Designing a minibinder against RsfS

The surface to be covered lies on the ribosomal silencing factor RsfS from Spirochaetota, where strands, helices and loops bring together aromatic, aliphatic and polar side chains. All structures and binding outcomes here come from computation, and none from measurement.

Target sequence: MSDAGTKQLVAEIARFITDHKGKDPVVIDVSEQAGWTDFFVVATVMSLGHLKGITRELWSFLKERNVEVFNRHKGVAGDGWELIDCGSIIIHLMSEELRDFYALEKLWHKGEKVDFLKVALEDKEPLV

Starting binder, 63 residues: DEEAEKFKEELEEFIASLKKRGIEDPGEIKKALLFHFSYVILENDLPDELLEVLNEVMREISQ

A model of the two together, with the target as the first chain:
Amino acid sequence: MSDAGTKQLVAEIARFITDHKGKDPVVIDVSEQAGWTDFFVVATVMSLGHLKGITRELWSFLKERNVEVFNRHKGVAGDGWELIDCGSIIIHLMSEELRDFYALEKLWHKGEKVDFLKVALEDKEPLV
Amino acid sequence: DEEAEKFKEELEEFIASLKKRGIEDPGEIKKALLFHFSYVILENDLPDELLEVLNEVMREISQ
Repeated sequence: MSDAGTKQLVAEIARFITDHKGKDPVVIDVSEQAGWTDFFVVATVMSLGHLKGITRELWSFLKERNVEVFNRHKGVAGDGWELIDCGSIIIHLMSEELRDFYALEKLWHKGEKVDFLKVALEDKEPLV
Repeated sequence: DEEAEKFKEELEEFIASLKKRGIEDPGEIKKALLFHFSYVILENDLPDELLEVLNEVMREISQ
């Protein structure tokens, strides 16, 4: 069960990841399948340095919006997969190799993909 | 059924082992479960019943 406020936030997160060079972000509405969260955001990072950079920037982005992060790490993940648990939104930043190997999108394949660019443009940006 | 109960016990034992190692943050536990079980499960195709058990355990951790 997802609501409009959470859908807007997840679209903002996906756009933020895109702006920071996260590759091929996908937003999946899993609210009817998972029961423990509403959205997955999955994106590819190009290196451990890129992962560390996006993660740090994303923590600040979420803090500015008063989004609770339940698993804020004190260290930086060295395995190429960072999970950021925002409760109703789970963010997965993964190397290409890990993203292909674990195929989280395939595991929740019944989830609905969200066109996050359309949501963000309609709610946040003026028509050009 | 018996397969679902065995899977749930396996998940709970894995979580208990993480807690013994000092891993108690809910997000870290969720990551470890996904890391450990999605790899194994994808090679054998996870039946919907077992995915639901995984989701049940994930819900308990999120509380």

Each variant is built from the incumbent, the best design so far, and compared with it. Mutations are always in the binder.

1. Problem: How does the binder fare with Lys31 to Leu in helix 2 and Asp48 to His in helix 3? Solution: Predicted binding is reduced. Two charges are removed, but neither this variant nor the starting design docks reliably, so contacts cannot explain the loss.

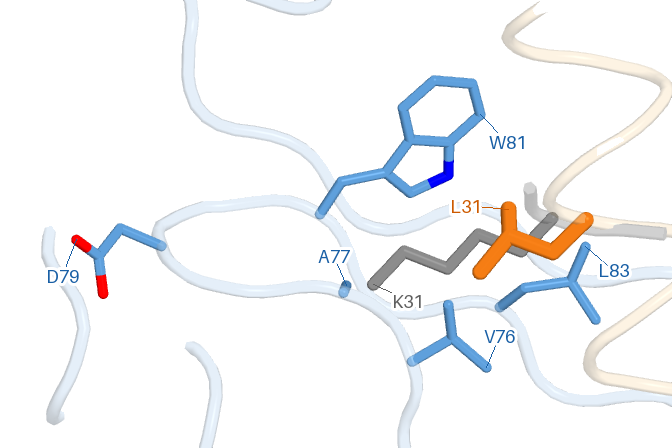
Lys31 to Leu near target Asp79, Trp81 and Leu83, with the old side chain gray, the new one orange and target residues blue. In every panel, a dashed line is a polar contact in that particular model; the text goes by what most predictions agree on, which may be fewer bonds.

2. Problem: What follows from Ser38 to Asp in helix 2 and Leu46 to Met in a loop? Solution: The variant ranks worse. It adds an acid and a more flexible nonpolar chain, and its placement remains uncertain.

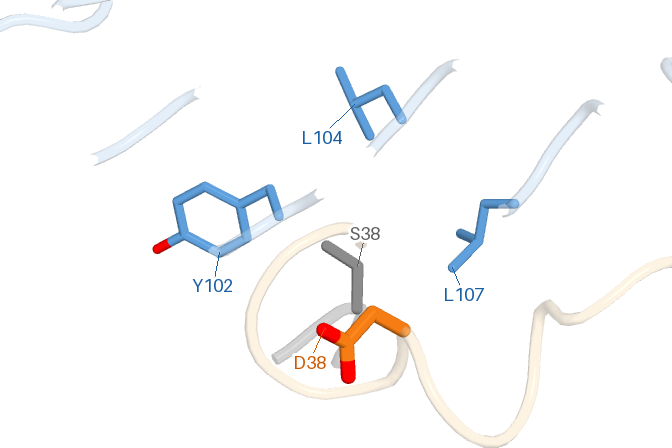
Ser38 to Asp near target Tyr102, Leu104 and Leu107.

3. Problem: What do Leu54 to Lys and Arg59 to Glu, both in helix 3, do? Solution: They are predicted to impair binding. One charge is added and another reversed, with no trustworthy interface to show which matters.

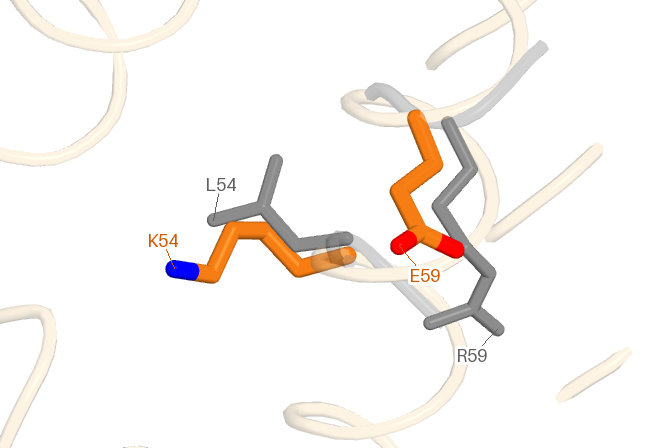
Leu54 to Lys and Arg59 to Glu, with the old binder overlaid on the new pose and no target residue close enough to draw.

4. Problem: How do Phe35 to Met in helix 2 and Met58 to Lys in helix 3 compare? Solution: The result is a predicted loss. An aromatic ring goes and a charge arrives, while docking stays unresolved.

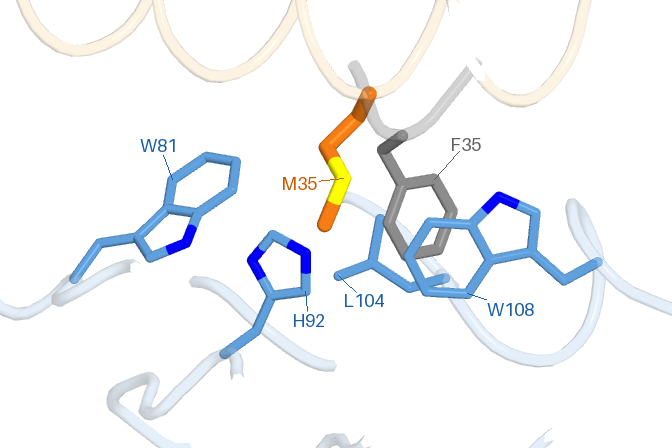
Phe35 to Met near target Trp81, His92 and Trp108, with the old binder overlaid on the new pose.

5. Problem: What comes of Glu28 to His in helix 2 and Asn55 to Trp in helix 3? Solution: This variant is predicted to bind more weakly. Both positions gain rings, but their partners cannot be assigned.

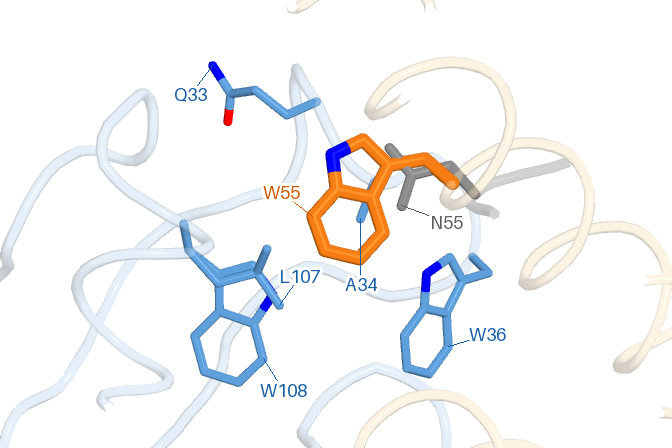
Asn55 to Trp near target Gln33, Ala34 and Trp36.

6. Problem: What if Lys31 to Gly accompanies Met58 to Lys? Solution: Predicted binding is reduced. Glycine may destabilize helix 2, though Lys58 also appeared in variant 4, and no reliable pose separates the possibilities.

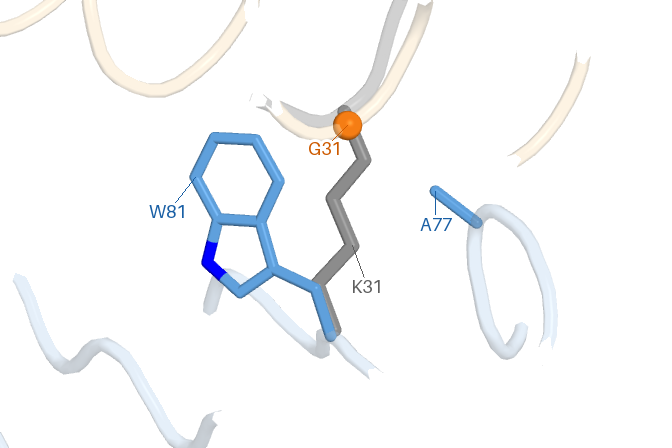
Lys31 to Gly near target Ala77 and Trp81, with the old binder overlaid on the new pose.

7. Problem: How does helix 2 take Gly27 to Arg and Leu34 to Met? Solution: The pair ranks worse. Both side chains are long and flexible, and their position on the target is unsettled.

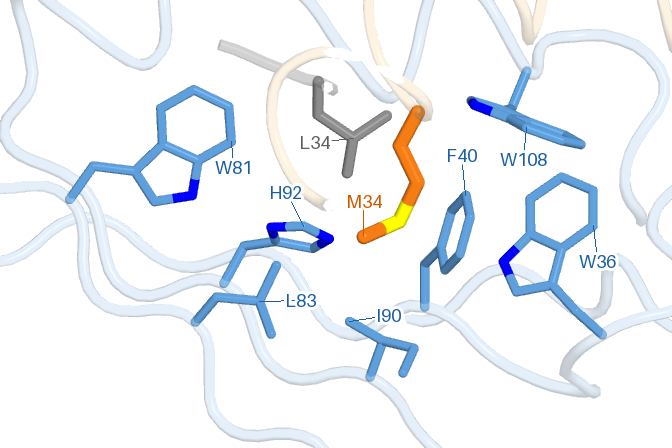
Leu34 to Met near target Trp36, Phe40 and Trp81.

8. Problem: What about Gly27 to Ser and Leu34 to Phe? Solution: Predicted binding is essentially unchanged. A small polar group and a ring are tolerated together, but docking is still uncertain and the incumbent stays.

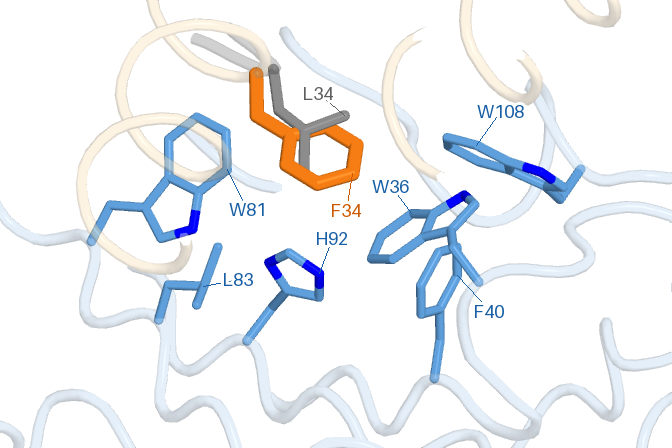
Leu34 to Phe near target Trp36, Phe40 and Trp81.

9. Problem: What is the effect of Lys31 to Met with Leu51 to Phe in helix 3? Solution: A loss is predicted. The surface becomes more hydrophobic, with no dependable contacts to explain the result.

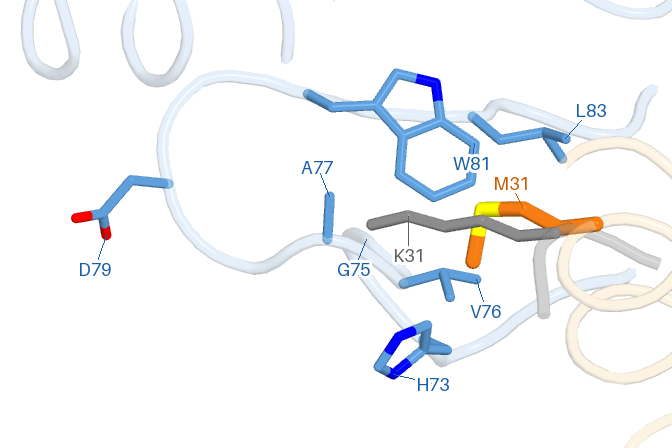
Lys31 to Met near target Asp79, Trp81 and Leu83.

10. Problem: How do Phe35 to Arg in helix 2 and Pro47 to Thr in helix 3 perform? Solution: They bring a large predicted gain and form the new incumbent. The binder now docks clearly, with Arg35 making a salt bridge to target Asp79 and lying against Trp81 and Tyr102. Arginine's charge and long stem plausibly suit this acid among aromatics. Thr47 has no lasting target contact but could alter the helix, so neither mutation earns sole credit.

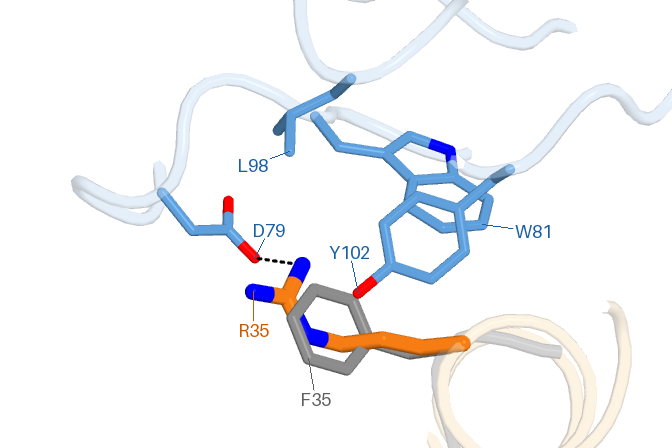
Phe35 to Arg near target Asp79, Trp81 and Tyr102.

11. Problem: What happens with Glu28 to Gln and Lys31 to Ala in helix 2? Solution: Predicted binding holds about level, and the incumbent stays. Ala31 keeps Lys31's packing on target Leu83 but loses its salt bridge to Asp79 and its contacts with Trp81. Compensation may come from new hydrogen bonds, binder Gln28 to the target's Arg72 backbone and binder Arg35 to the Trp81 backbone.

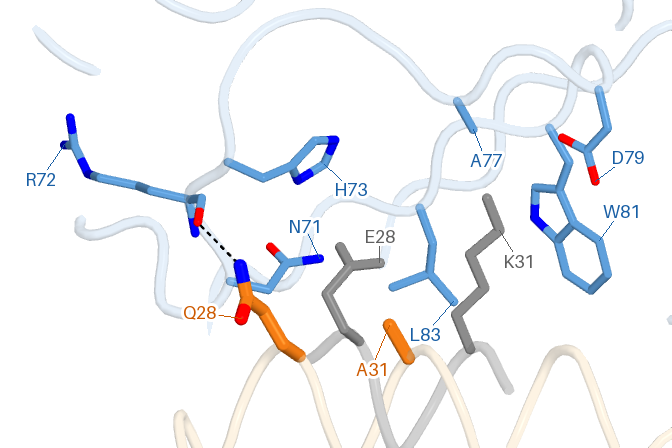
Lys31 to Ala and Glu28 to Gln near target Asn71, Arg72, Asp79 and Trp81.

12. Problem: What results from Asp25 to Ser in a loop and Arg59 to His in helix 3? Solution: The variant ranks about the same and is not kept. Asp25 rested on target Asn71, whereas Ser25 only grazes it and Phe70. Position 59 moves from target Gly35 to Trp36, suggesting some latitude there.

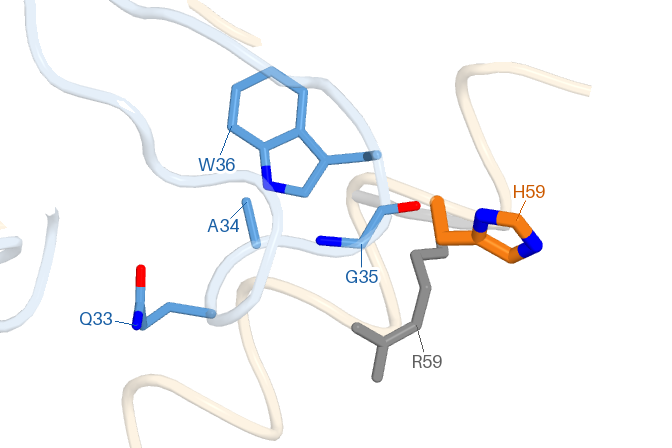
Arg59 to His near target Gly35 and Trp36.

13. Problem: How does Glu28 to Gln fare alongside Met58 to Phe in helix 3? Solution: Predicted binding is about unchanged, so neither is kept. Gln28 hydrogen-bonds to target His73, which Glu28 only brushed, and Phe58 lies on target Trp36 as Met58 did. An extra hydrogen bond need not mean a predicted gain.

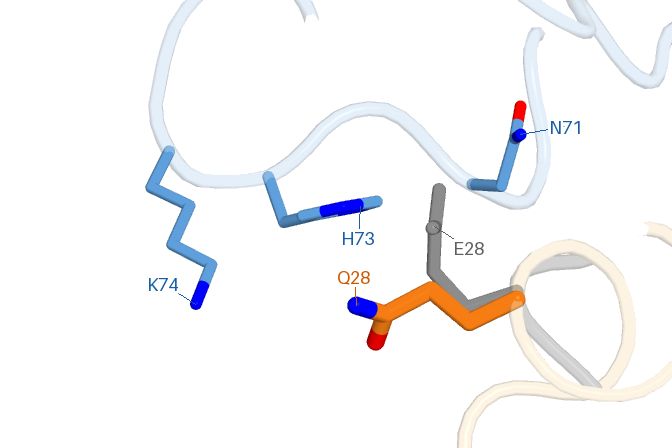
Glu28 to Gln near target Asn71 and His73.

14. Problem: What do Leu54 to Ser and Asn55 to Arg do in helix 3? Solution: Predicted binding is sharply reduced, and reliable docking disappears. Asn55 had hydrogen-bonded to target Trp36 and the Gln33 backbone while packing on Ala34 and Trp36. Its compact amide may fit where arginine, or tryptophan earlier, does not. Leu54 had no persistent target contact but may support the binder's fold.

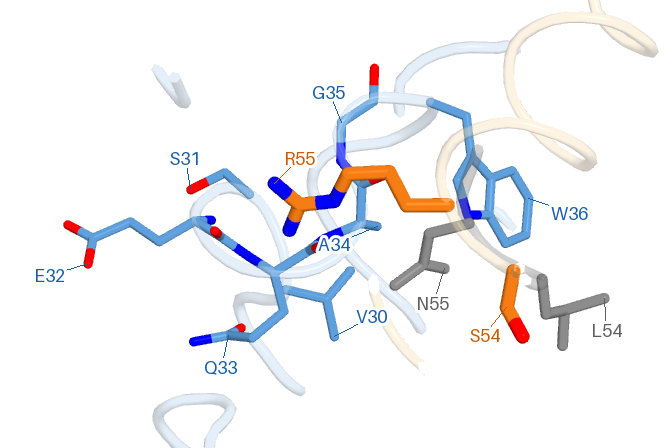
Asn55 to Arg and Leu54 to Ser near target Gln33, Ala34 and Trp36, with the variant overlaid on the earlier design's pose.

15. Problem: What follows from Leu42 to Thr in helix 2 and Asp48 to Ser in helix 3? Solution: The variant is predicted to bind more weakly. Leu42 lay against target Lys106 and Leu107, while the shorter Thr42 just skims Leu107. Ser48 loses the salt bridge from Asp48 to target Lys110. Either loss could be responsible.

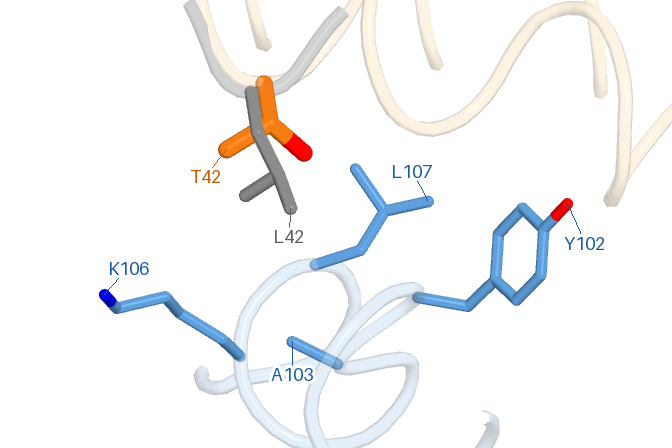
Leu42 to Thr near target Lys106 and Leu107.

16. Problem: How do Asp25 to Asn in the loop and Glu28 to Asp in helix 2 compare? Solution: Predicted binding is improved, and both are carried forward. Asn25 still rests on target Asn71 and adds a hydrogen bond to the Phe70 backbone, helped presumably by an amide's ability to donate one. Asp28 packs against and hydrogen-bonds to target His73, which Glu28 hardly reached. Gln28 bonded there without a gain, so that bond alone may not explain the result.

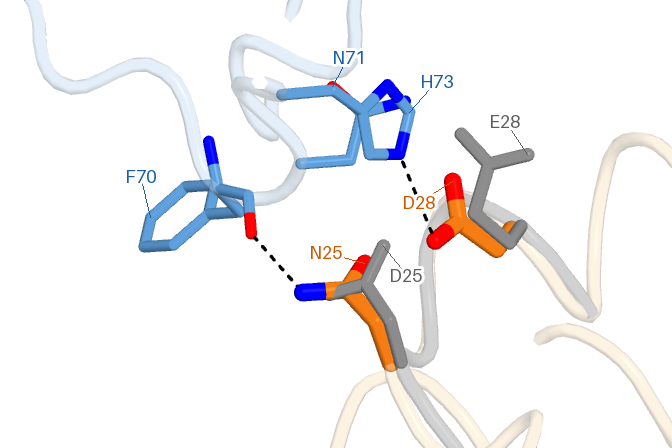
Asp25 to Asn and Glu28 to Asp near target Phe70, Asn71 and His73.

17. Problem: What comes of Pro26 to Gly and Lys30 to Tyr in helix 2? Solution: The pair ranks better and becomes the incumbent. Lys30 packed on target Trp36 and formed a salt bridge with Asp85. Tyr30 gives up that bridge but nestles among Trp36, Phe40, His92 and Trp108, hydrogen-bonding to Trp108, so a polar-tipped ring seems to suit this aromatic cluster. Gly26, like proline, only grazes target Asp85, but may let the backbone adjust: binder Asn25 and the Gly27 backbone now hydrogen-bond to Asp85. The two contributions cannot be separated.

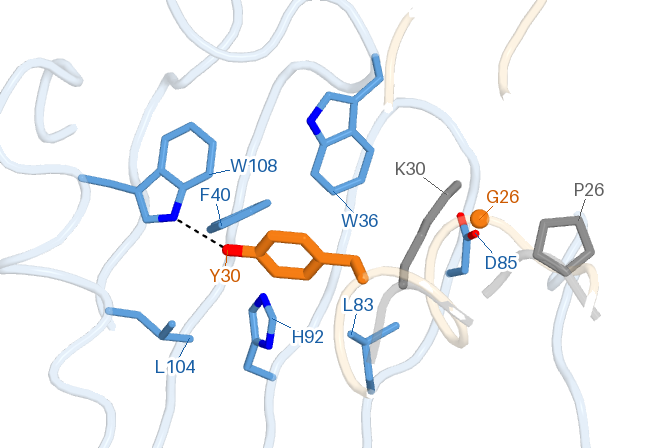
Lys30 to Tyr and Pro26 to Gly near target Trp36, Phe40, Asp85, His92 and Trp108.

Variant 17 is the best overall, ranking far above the start with a confidently modelled interface. It carries Asp25 to Asn, Pro26 to Gly, Glu28 to Asp, Lys30 to Tyr, Phe35 to Arg and Pro47 to Thr.

Final binder: DEEAEKFKEELEEFIASLKKRGIENGGDIYKALLRHFSYVILENDLTDELLEVLNEVMREISQ

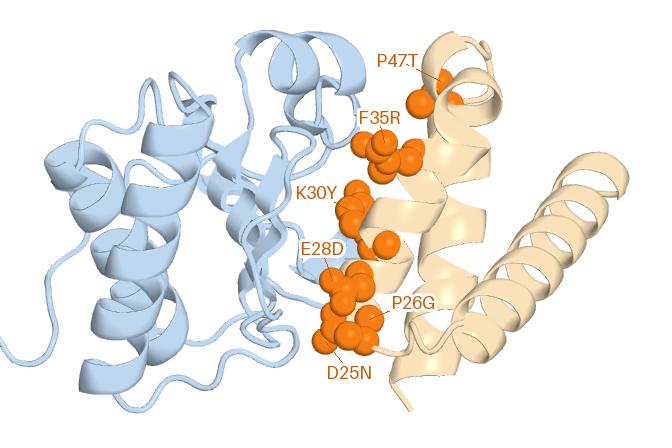
The final complex, with the target pale blue, the binder pale orange and side chains that differ from the start as orange spheres.

The predictions favor nonpolar packing bordered by well-placed polar groups. Binder Tyr30 occupies the target's aromatic cluster, while Leu34 covers target Trp81 and Met58 covers Trp36. Binder Ile41, Leu42 and Leu51 pack along the stretch from target Phe101 to Trp108.

Around that core, the models favor arginine at binder position 35 facing target Asp79, with Lys31 a more dispensable partner. Short polar side chains at binder positions 25 and 28 suit the target's Phe70 to His73 loop. Binder Asn55 engages target Gln33 and Trp36, and binder Asp48 ends up hydrogen-bonded to target His109.

Because every mutation came paired, the cautions are provisional: the predictions argue against bulky replacements for binder Asn55, polar replacements for Leu54, lysine at 58, shortening Leu42 and removing the acid at 48.